# Substitutions in a minibinder against a Sulfurihydrogenibium MIP18 family-like protein

The target is a MIP18 family-like domain-containing protein from Sulfurihydrogenibium, possibly represented here by a single domain.

Target sequence: MVQKIYEIMKDIYDPEIPLNFVDLGLIKSITLNGNEVNIVMTLTSPECPLKDVIVQNIQNRILSEIENVEKVNIYFDFTKVWTASDISKEGREKLKKLGWNL

The site combines loops with neighbouring helices and mixes hydrophobic and charged side chains. A 74-residue minibinder lays two helices across it.

Starting binder: QEDLLIILEFLEKYQRNFEEMMSFLERRAEEIEKSGDGNEEEYRKVLEQAEYIYRLYDERTRRIFERLAEAQQQ

A model of the two together, with the target as the first chain:
């Protein structure tokens, strides 16, 4: 279940940096409590004007693709500032192929 | 070849995310209009978010399409 949710997050893209949330290093944890999914994550900027749109995008995608999930809770943790060094090796390789410089 | 597949996969998934976000914003704008409570500030926020997402999508996809064209030339 948790691994399937991570795979879904790999299909959801940040609107500003053309990379999925997993490769960007934005996911802190994914846990299950019964039929509820709890995601702790960050963003590339805590002042992102699209936070509520991103939350809805994640919730809709998970609820539509996994039948036995009843609720998805998103918790933002901005205590550690995201930097480009948080991008995975796989993410950096993808950005290079897209011609995207950070 | 492999670079081309990565670029095409990105474009497909990025476009899907764009459409989902815009669909959410469109539905929210409709709900605000139907409520009739005249929440102009929330409606303006929805329009600004839609404009911002569209601008990001347009700029990113244009750059990636240029990269795709370069890859096909070689």
């Amino acid at each position: 279940m948790v691994q399937k949710i991570y795979e879904i997050m790999k299909d959801i893209y940040d609107p500003e940096i053309p990379l999925n949330f997993v490769d960007l290093g934005l996911i802190k944890s994914i846990t299950l409590n019964g039929n509820e999914v709890n995601i702790v994550m960050t963003l590339t900027s805590p002042e992102c004007p699209l936070k509520d749109v991103i939350v809805q995008n994640i919730q809709n995608r998970i609820l539509s693709e996994i039948e036995n999930v009843e609720k998805v809770n998103i918790y933002f943790d901005f205590t550690k500032v995201w930097t480009a060094s948080d991008i995975s090796k796989e993410g950096r390789e993808k950005l290079k192929k897209l011609g995207w410089n950070l | 070849q492999e670079d081309l597949l990565i670029i095409l996969e990105f474009l497909e998934k990025y476009q899907r995310n764009f459409e989902e976000m815009m669909s959410f914003l469109e539905r929210r704008a409709e709900e605000i209009e139907k409520s009739g409570d005249g929440n102009e500030e929330e409606y303006r926020k929805v329009l600004e978010q839609a404009e911002y997402i569209y601008r990001l999508y347009d700029e990113r996809t244009r750059r990636i399409f240029e990269r795709l064209a370069e890859a096909q030339q070689q």

Binder helix 1 runs from target K97 and L98, past Y13, to V53 and D52. Helix 2 returns over the target loops carrying P49, L50, P15, E16 and W100.

All structures and binding effects here are computed, and none is measured. Each mutant is built on and compared with the incumbent, the best design so far, beginning with the starting binder. Substitutions always refer to the binder.

1. The K13Y mutant's predicted affinity sinks far below the incumbent's. On helix 1, K13 forms a salt bridge with target D11 and rests against target Y13. Tyrosine keeps the contact with that ring but no longer engages D11. The missing charge pair is a likely cause, although binder contacts with target K97 also thin out. The substitution is dropped.

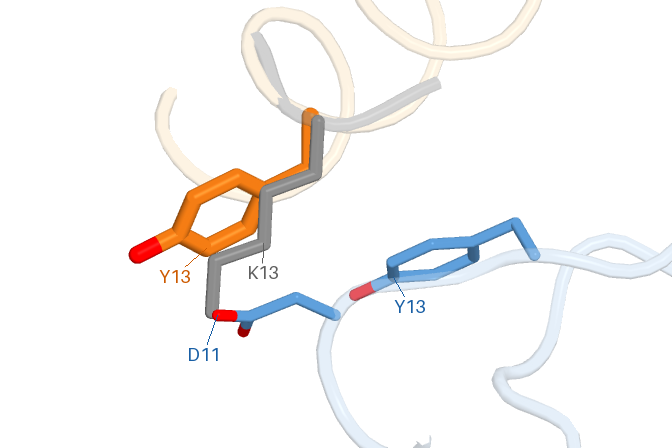
Close-up of K13Y near target D11 and Y13, with the old side chain gray, the new one orange and target residues blue. Throughout, dashed lines are the polar contacts of just the one model drawn; the description keeps to bonds found in a majority of the models.

2. R16Y+Q49N is predicted to make a poorer binder than the incumbent. On helix 1, Y16 removes a like-charge approach to target R61 but gives up the salt bridge to target E65. On helix 2, Q49 hydrogen-bonds to target D52 and the P49 backbone, whereas the shorter asparagine only touches target L50. Either substitution could be responsible, and neither is kept.

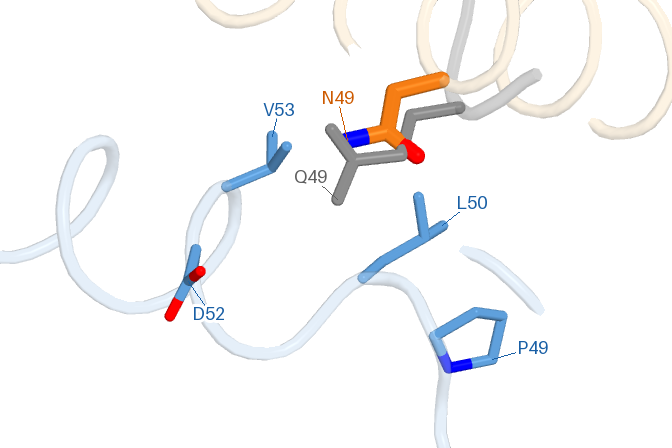
Close-up of Q49N with target P49, L50, D52 and V53.

3. With Q49W, modelled binding weakens sharply. Tryptophan retains the hydrogen bond to the target P49 backbone and lies against target L50 and V53. Target D52, however, loses its hydrogen bond from this position and its salt bridges to binder R28 and K45. The bulky ring appears to disrupt a polar network worth more than the added hydrophobic contact. Q49 stays.

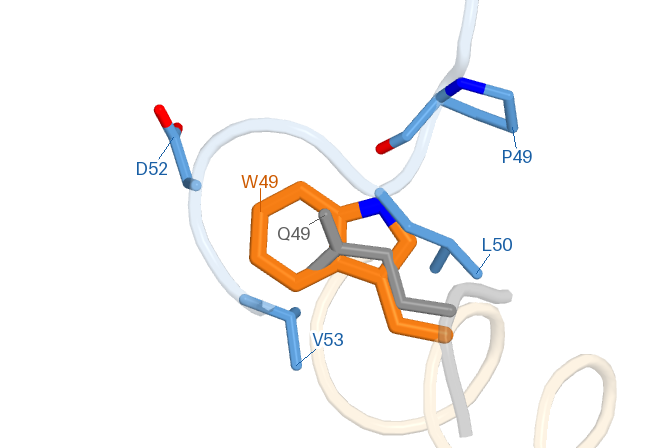
Close-up of Q49W with target P49, L50, D52 and V53.

4. Carrying Q49L, the binder is expected to attach less firmly. Leucine touches target P49 but cannot supply glutamine's hydrogen bonds, and binder R28 and K45 again part from target D52. Because leucine is close to glutamine in size, this suggests that the amide matters as well as the fit. The incumbent stands.

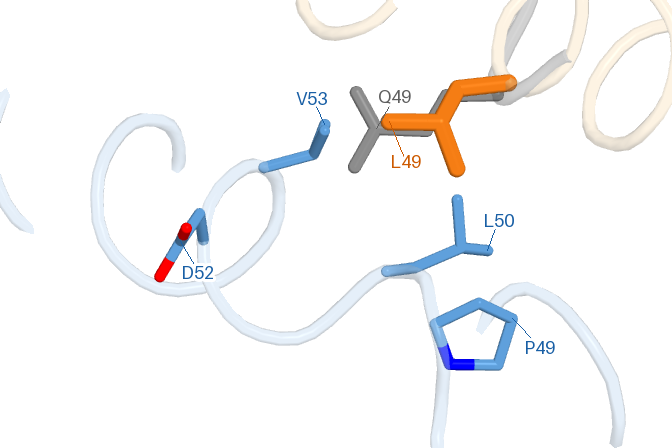
Close-up of Q49L with target P49, L50, D52 and V53.

5. Y14Q yields a looser binder in the prediction. From helix 1, Y14 leans on target Y13 and hydrogen-bonds to the target P15 backbone. Glutamine finds no lasting contact, probably because it lacks the ring's surface and reach. New contacts elsewhere, including binder Y57 against target P15, do not make up the difference, so Y14 stays.

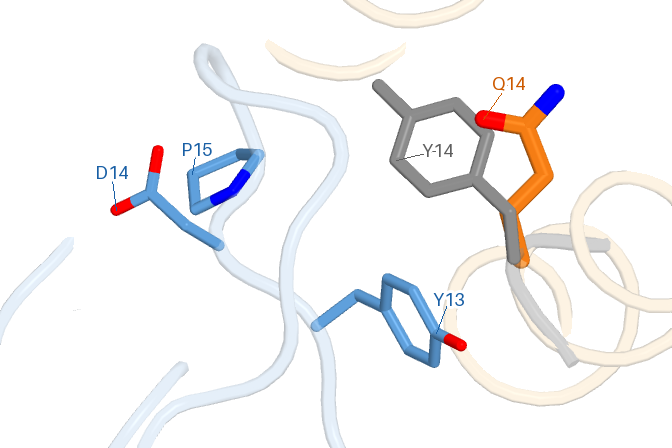
Close-up of Y14Q with target Y13, D14 and P15.

6. F10W+L56Q is predicted to weaken binding. On helix 1, W10 keeps phenylalanine's contacts with target Y13, P18 and L98 and adds a hydrogen bond to the P18 backbone. On helix 2, L56 covers target P15 and E16, while glutamine meets only P15. The cost may lie in extra bulk at position 10 or poorer coverage at 56. Both substitutions are dropped.

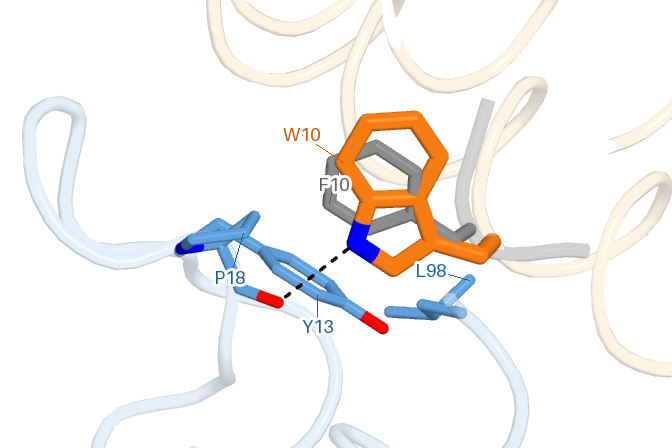
Close-up of F10W with target Y13, P18 and L98.

7. The L56H+Q73N mutant's computed affinity falls below the incumbent's. H56 touches target E16 but leaves P15, and binder Y14 loses its hydrogen bond to that proline's backbone. Position 73, at the end of helix 2, has no stable target contact in either form. Histidine is therefore the likelier cause, though it is not tested alone. Neither is kept.

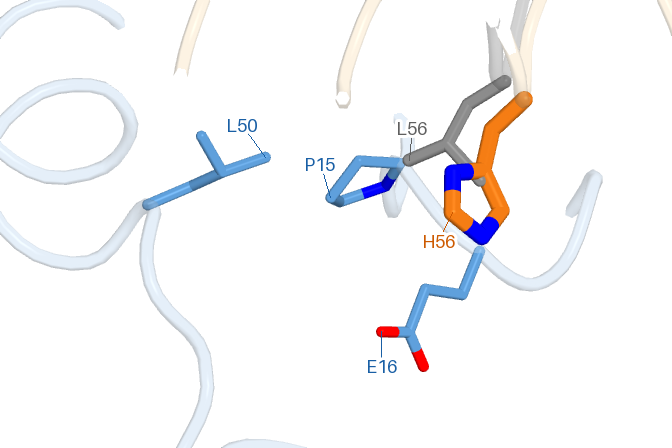
Close-up of L56H with target P15, E16 and L50.

8. F24I+R60K is predicted to be about on par with the incumbent. On helix 1, I24 keeps phenylalanine's contacts with target V53 and Q56 and adds N57. On helix 2, K60 preserves arginine's contacts with target E16 and W100, reaches I17 and P18, and gains a hydrogen bond to the P15 backbone. The wider contacts bring no clear benefit, for reasons that are not apparent, and the incumbent is retained.

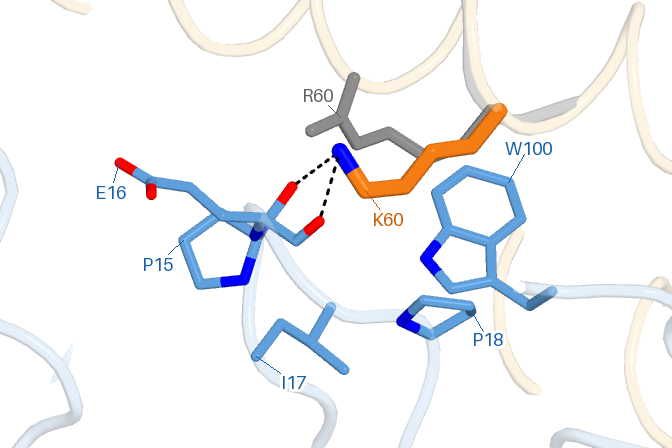
Close-up of R60K with target P15, E16, I17, P18 and W100.

9. With L56N+R63A, predicted binding weakens. N56 still meets target P15 and E16, but puts a polar amide where leucine offers a nonpolar surface, and binder Y14 again loses its backbone hydrogen bond. Further along helix 2, alanine gives up the contact R63 makes with target W100. Either change could contribute, and the pair is discarded.

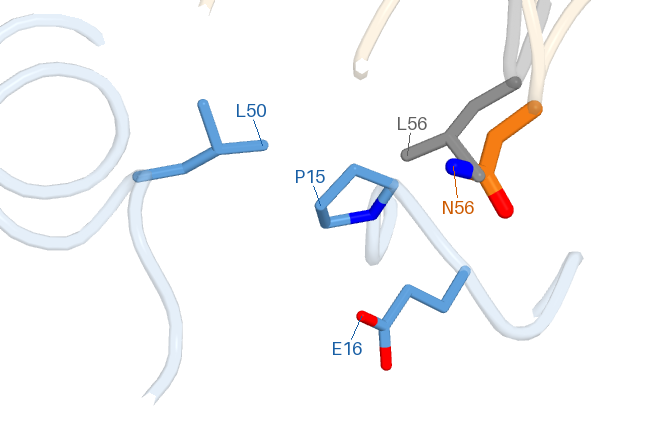
Close-up of L56N with target P15, E16 and L50.

10. Carrying K13R+I64M, the binder is expected to hold the target less firmly. R13 keeps the positive charge and touches target Y13, yet forms no salt bridge with target D11 in this model. On helix 2, M64 sits against target L98 much as isoleucine does, while binder D3 and R67 lose their links to target K97. The effects cannot be separated, and neither substitution is kept.

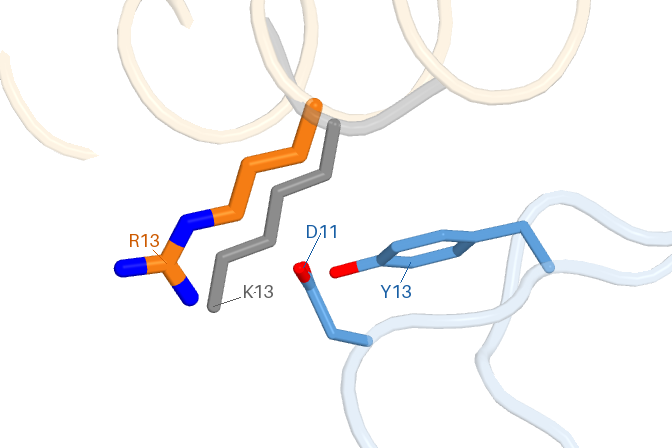
Close-up of K13R with target D11 and Y13.

11. K13R+M21S yields a binder modelled as looser than the incumbent. Here R13 does pair with target D11, so a broken salt bridge cannot explain both K13R mutants. On helix 1, serine exchanges methionine's packing against target V53 and N57 for a hydrogen bond to N57. The small side chain may leave this spot underfilled, although R13 could also carry a cost. The incumbent stands.

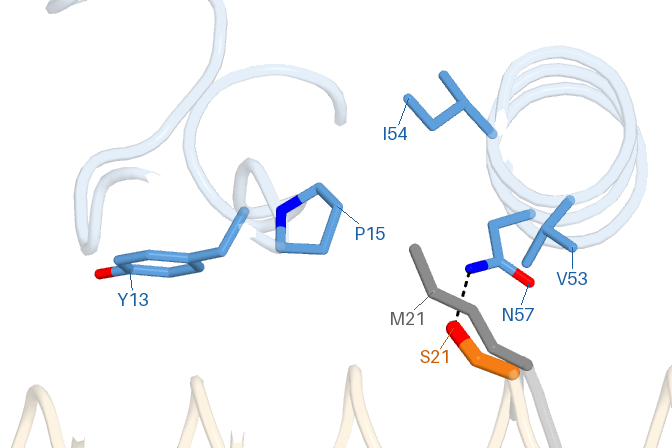
Close-up of M21S with target Y13, P15, V53, I54 and N57.

12. K45W+L56F is predicted to weaken binding greatly. On helix 2, W45 replaces a salt bridge to target D52 with simple contact, and binder R28 and Q49 also lose their polar links to that aspartate. F56 keeps target P15 and E16 and reaches L50, but binder Y52 loses its hydrogen bond to E16. Disruption around D52 is a plausible cause, as with Q49W, and crowding by phenylalanine may add to it. Both are dropped.

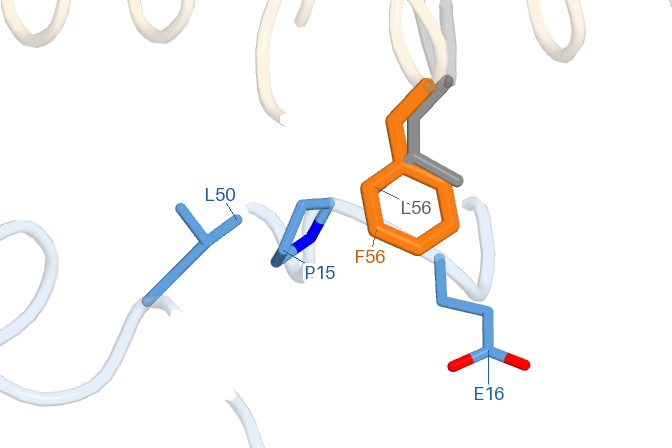
Close-up of L56F with target P15, E16 and L50.

13. The Y14F+Y52F mutant's predicted affinity drops below the incumbent's. The rings keep their contacts, F14 with target Y13 and F52, on helix 2, with target P49 and L50. Only the hydrogen bonds disappear, from position 14 to the target P15 backbone and from position 52 to target E16. At least one of the hydroxyls therefore seems to matter, and both tyrosines stay.

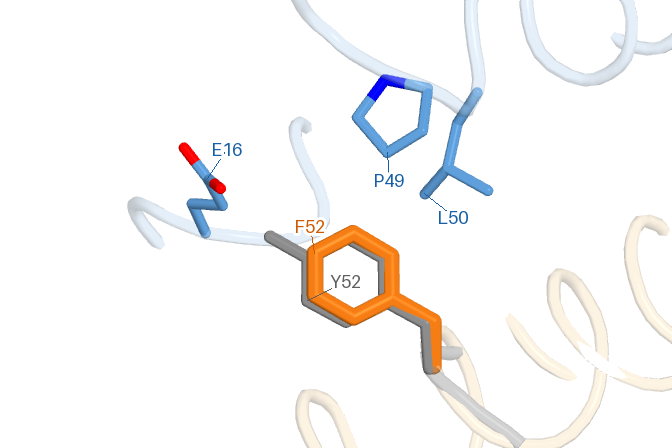
Close-up of Y52F with target E16, P49 and L50.

14. I64Y is computed to bind about as well as the incumbent. Tyrosine keeps the contact with target L98 and adds a hydrogen bond to its backbone. Nearby, binder E2 takes over from D3 in pairing with target K97, and binder I6 replaces I7 against L98. This end of the interface seems to trade contacts without net gain, so I64 stays.

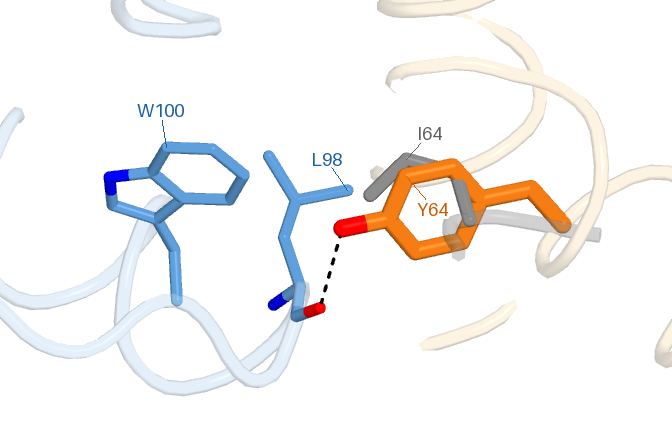
Close-up of I64Y with target L98 and W100.

15. With M21R, predicted binding improves. Arginine preserves methionine's packing against target V53 and N57 and adds hydrogen bonds to N57 and the target Y13 backbone. Binder E20 also bonds to N57, though it does so in several weaker mutants too. Unlike serine, arginine appears long enough to fill the space while its polar tip links a target helix and loop. This mutant becomes the incumbent.

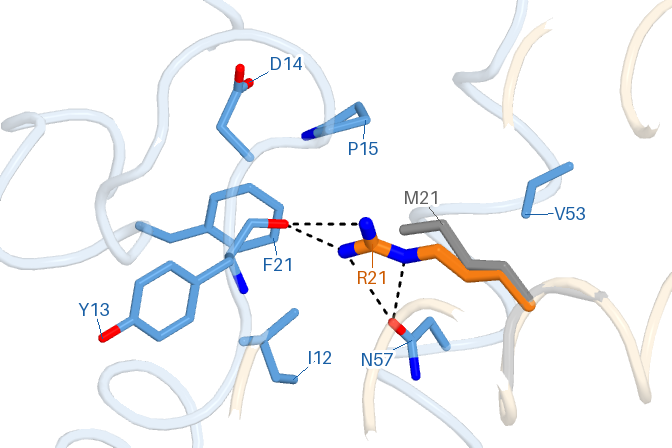
Close-up of M21R with target I12, Y13, D14, P15, F21, V53 and N57.

16. Carrying Y14L, the binder is expected to attach far less firmly than the M21R incumbent. There, Y14 rests on target P15 and hydrogen-bonds to its backbone, whereas leucine makes no persistent contact. Binder R60 shifts its hydrogen bonding from the target E16 backbone to D14 and P15 without rescuing the mutant. As with Y14Q, the loop seems to need tyrosine's reach and hydroxyl. The substitution is dropped.

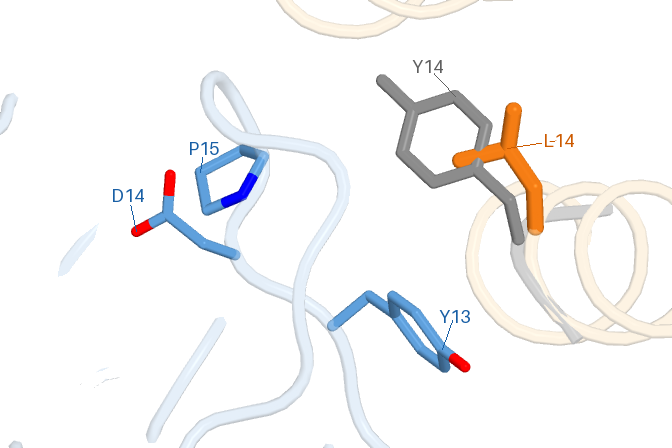
Close-up of Y14L with target Y13, D14 and P15.

17. Q49Y+I53K yields a far looser binder in the prediction. In the incumbent, Q49 hydrogen-bonds to target D52 and the P49 backbone, and I53, a turn further along helix 2, lies against target L50. The mutant cannot be placed reliably on the target, so its contacts offer no explanation. A bulky ring near D52 and a charge against leucine are both plausible liabilities. Neither is kept.

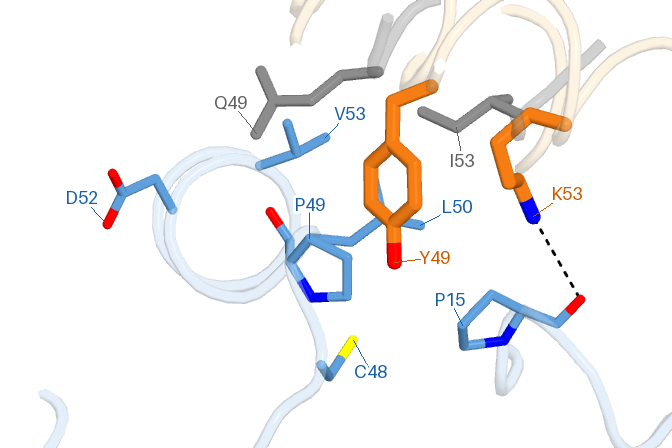
Close-up of Q49Y+I53K with target P15, C48, P49, L50, D52 and V53.

18. F10I+F24I is predicted to strengthen binding. I10 leaves target Y13 and P18, keeps L98 and gains K94, while binder Y14 now reaches P18. I24 adds target N57 to its contacts with V53 and Q56, and binder R28 gains a hydrogen bond to Q56. The smaller side chains may let helix 1 settle better. The level result for F24I+R60K hints at a role for F10I, but neither isoleucine is tested alone. Both join the incumbent.

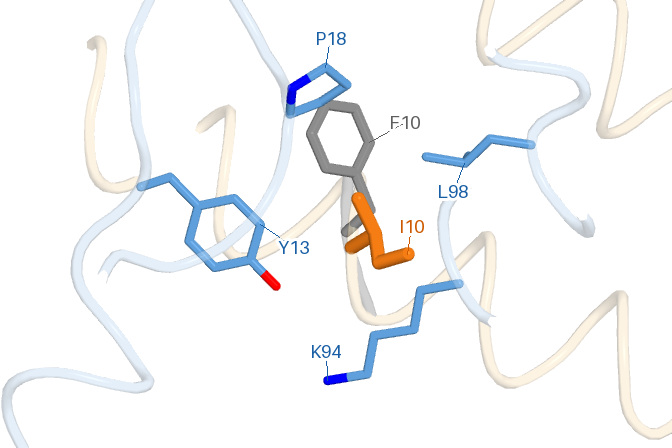
Close-up of F10I with target Y13, P18, K94 and L98.

The best design overall is F10I+M21R+F24I. It is predicted to bind better than the starting binder, and its interface is modelled with confidence.

Final binder: QEDLLIILEILEKYQRNFEERMSILERRAEEIEKSGDGNEEEYRKVLEQAEYIYRLYDERTRRIFERLAEAQQQ

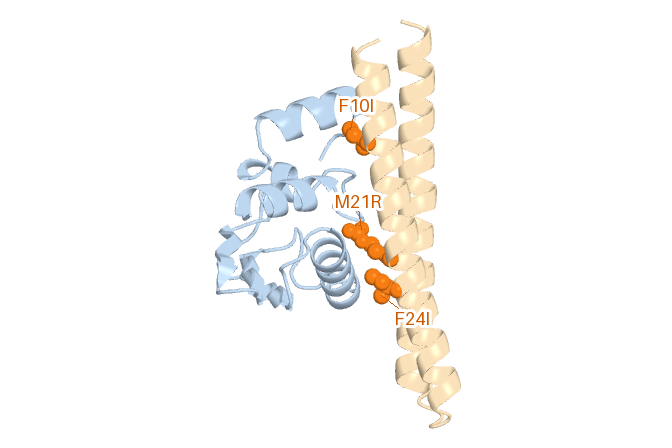
The whole final complex, with the target pale blue, the binder pale orange and the side chains changed by F10I+M21R+F24I as orange spheres.

The predictions favor a binder that combines close packing with well-placed polar groups. Along the target stretch from D11 to P18, they favor lysine at binder position 13, tyrosine at 14 and leucine at 56, with binder Y52 offering a hydroxyl to target E16. Around target D52, they favor binder Q49 supported by the positive charges of R28 and K45. Binder position 21 does best with arginine, which packs and hydrogen-bonds at once, and positions 10 and 24, changed together, prefer isoleucine to phenylalanine. There appears to be some latitude at binder position 64, which accepts tyrosine, and at 60, which accepts lysine alongside F24I.

The predictions disfavor bulky aromatics near target D52, swapping the charge at binder position 13 for a ring, and stripping the hydroxyls from binder Y14 and Y52 together. On the evidence of paired substitutions only, they also argue against a polar residue at binder position 56, a small one at 21 and a charge at 53. An added contact is a poor guide by itself, since several mutants gain one while disturbing interactions already in place.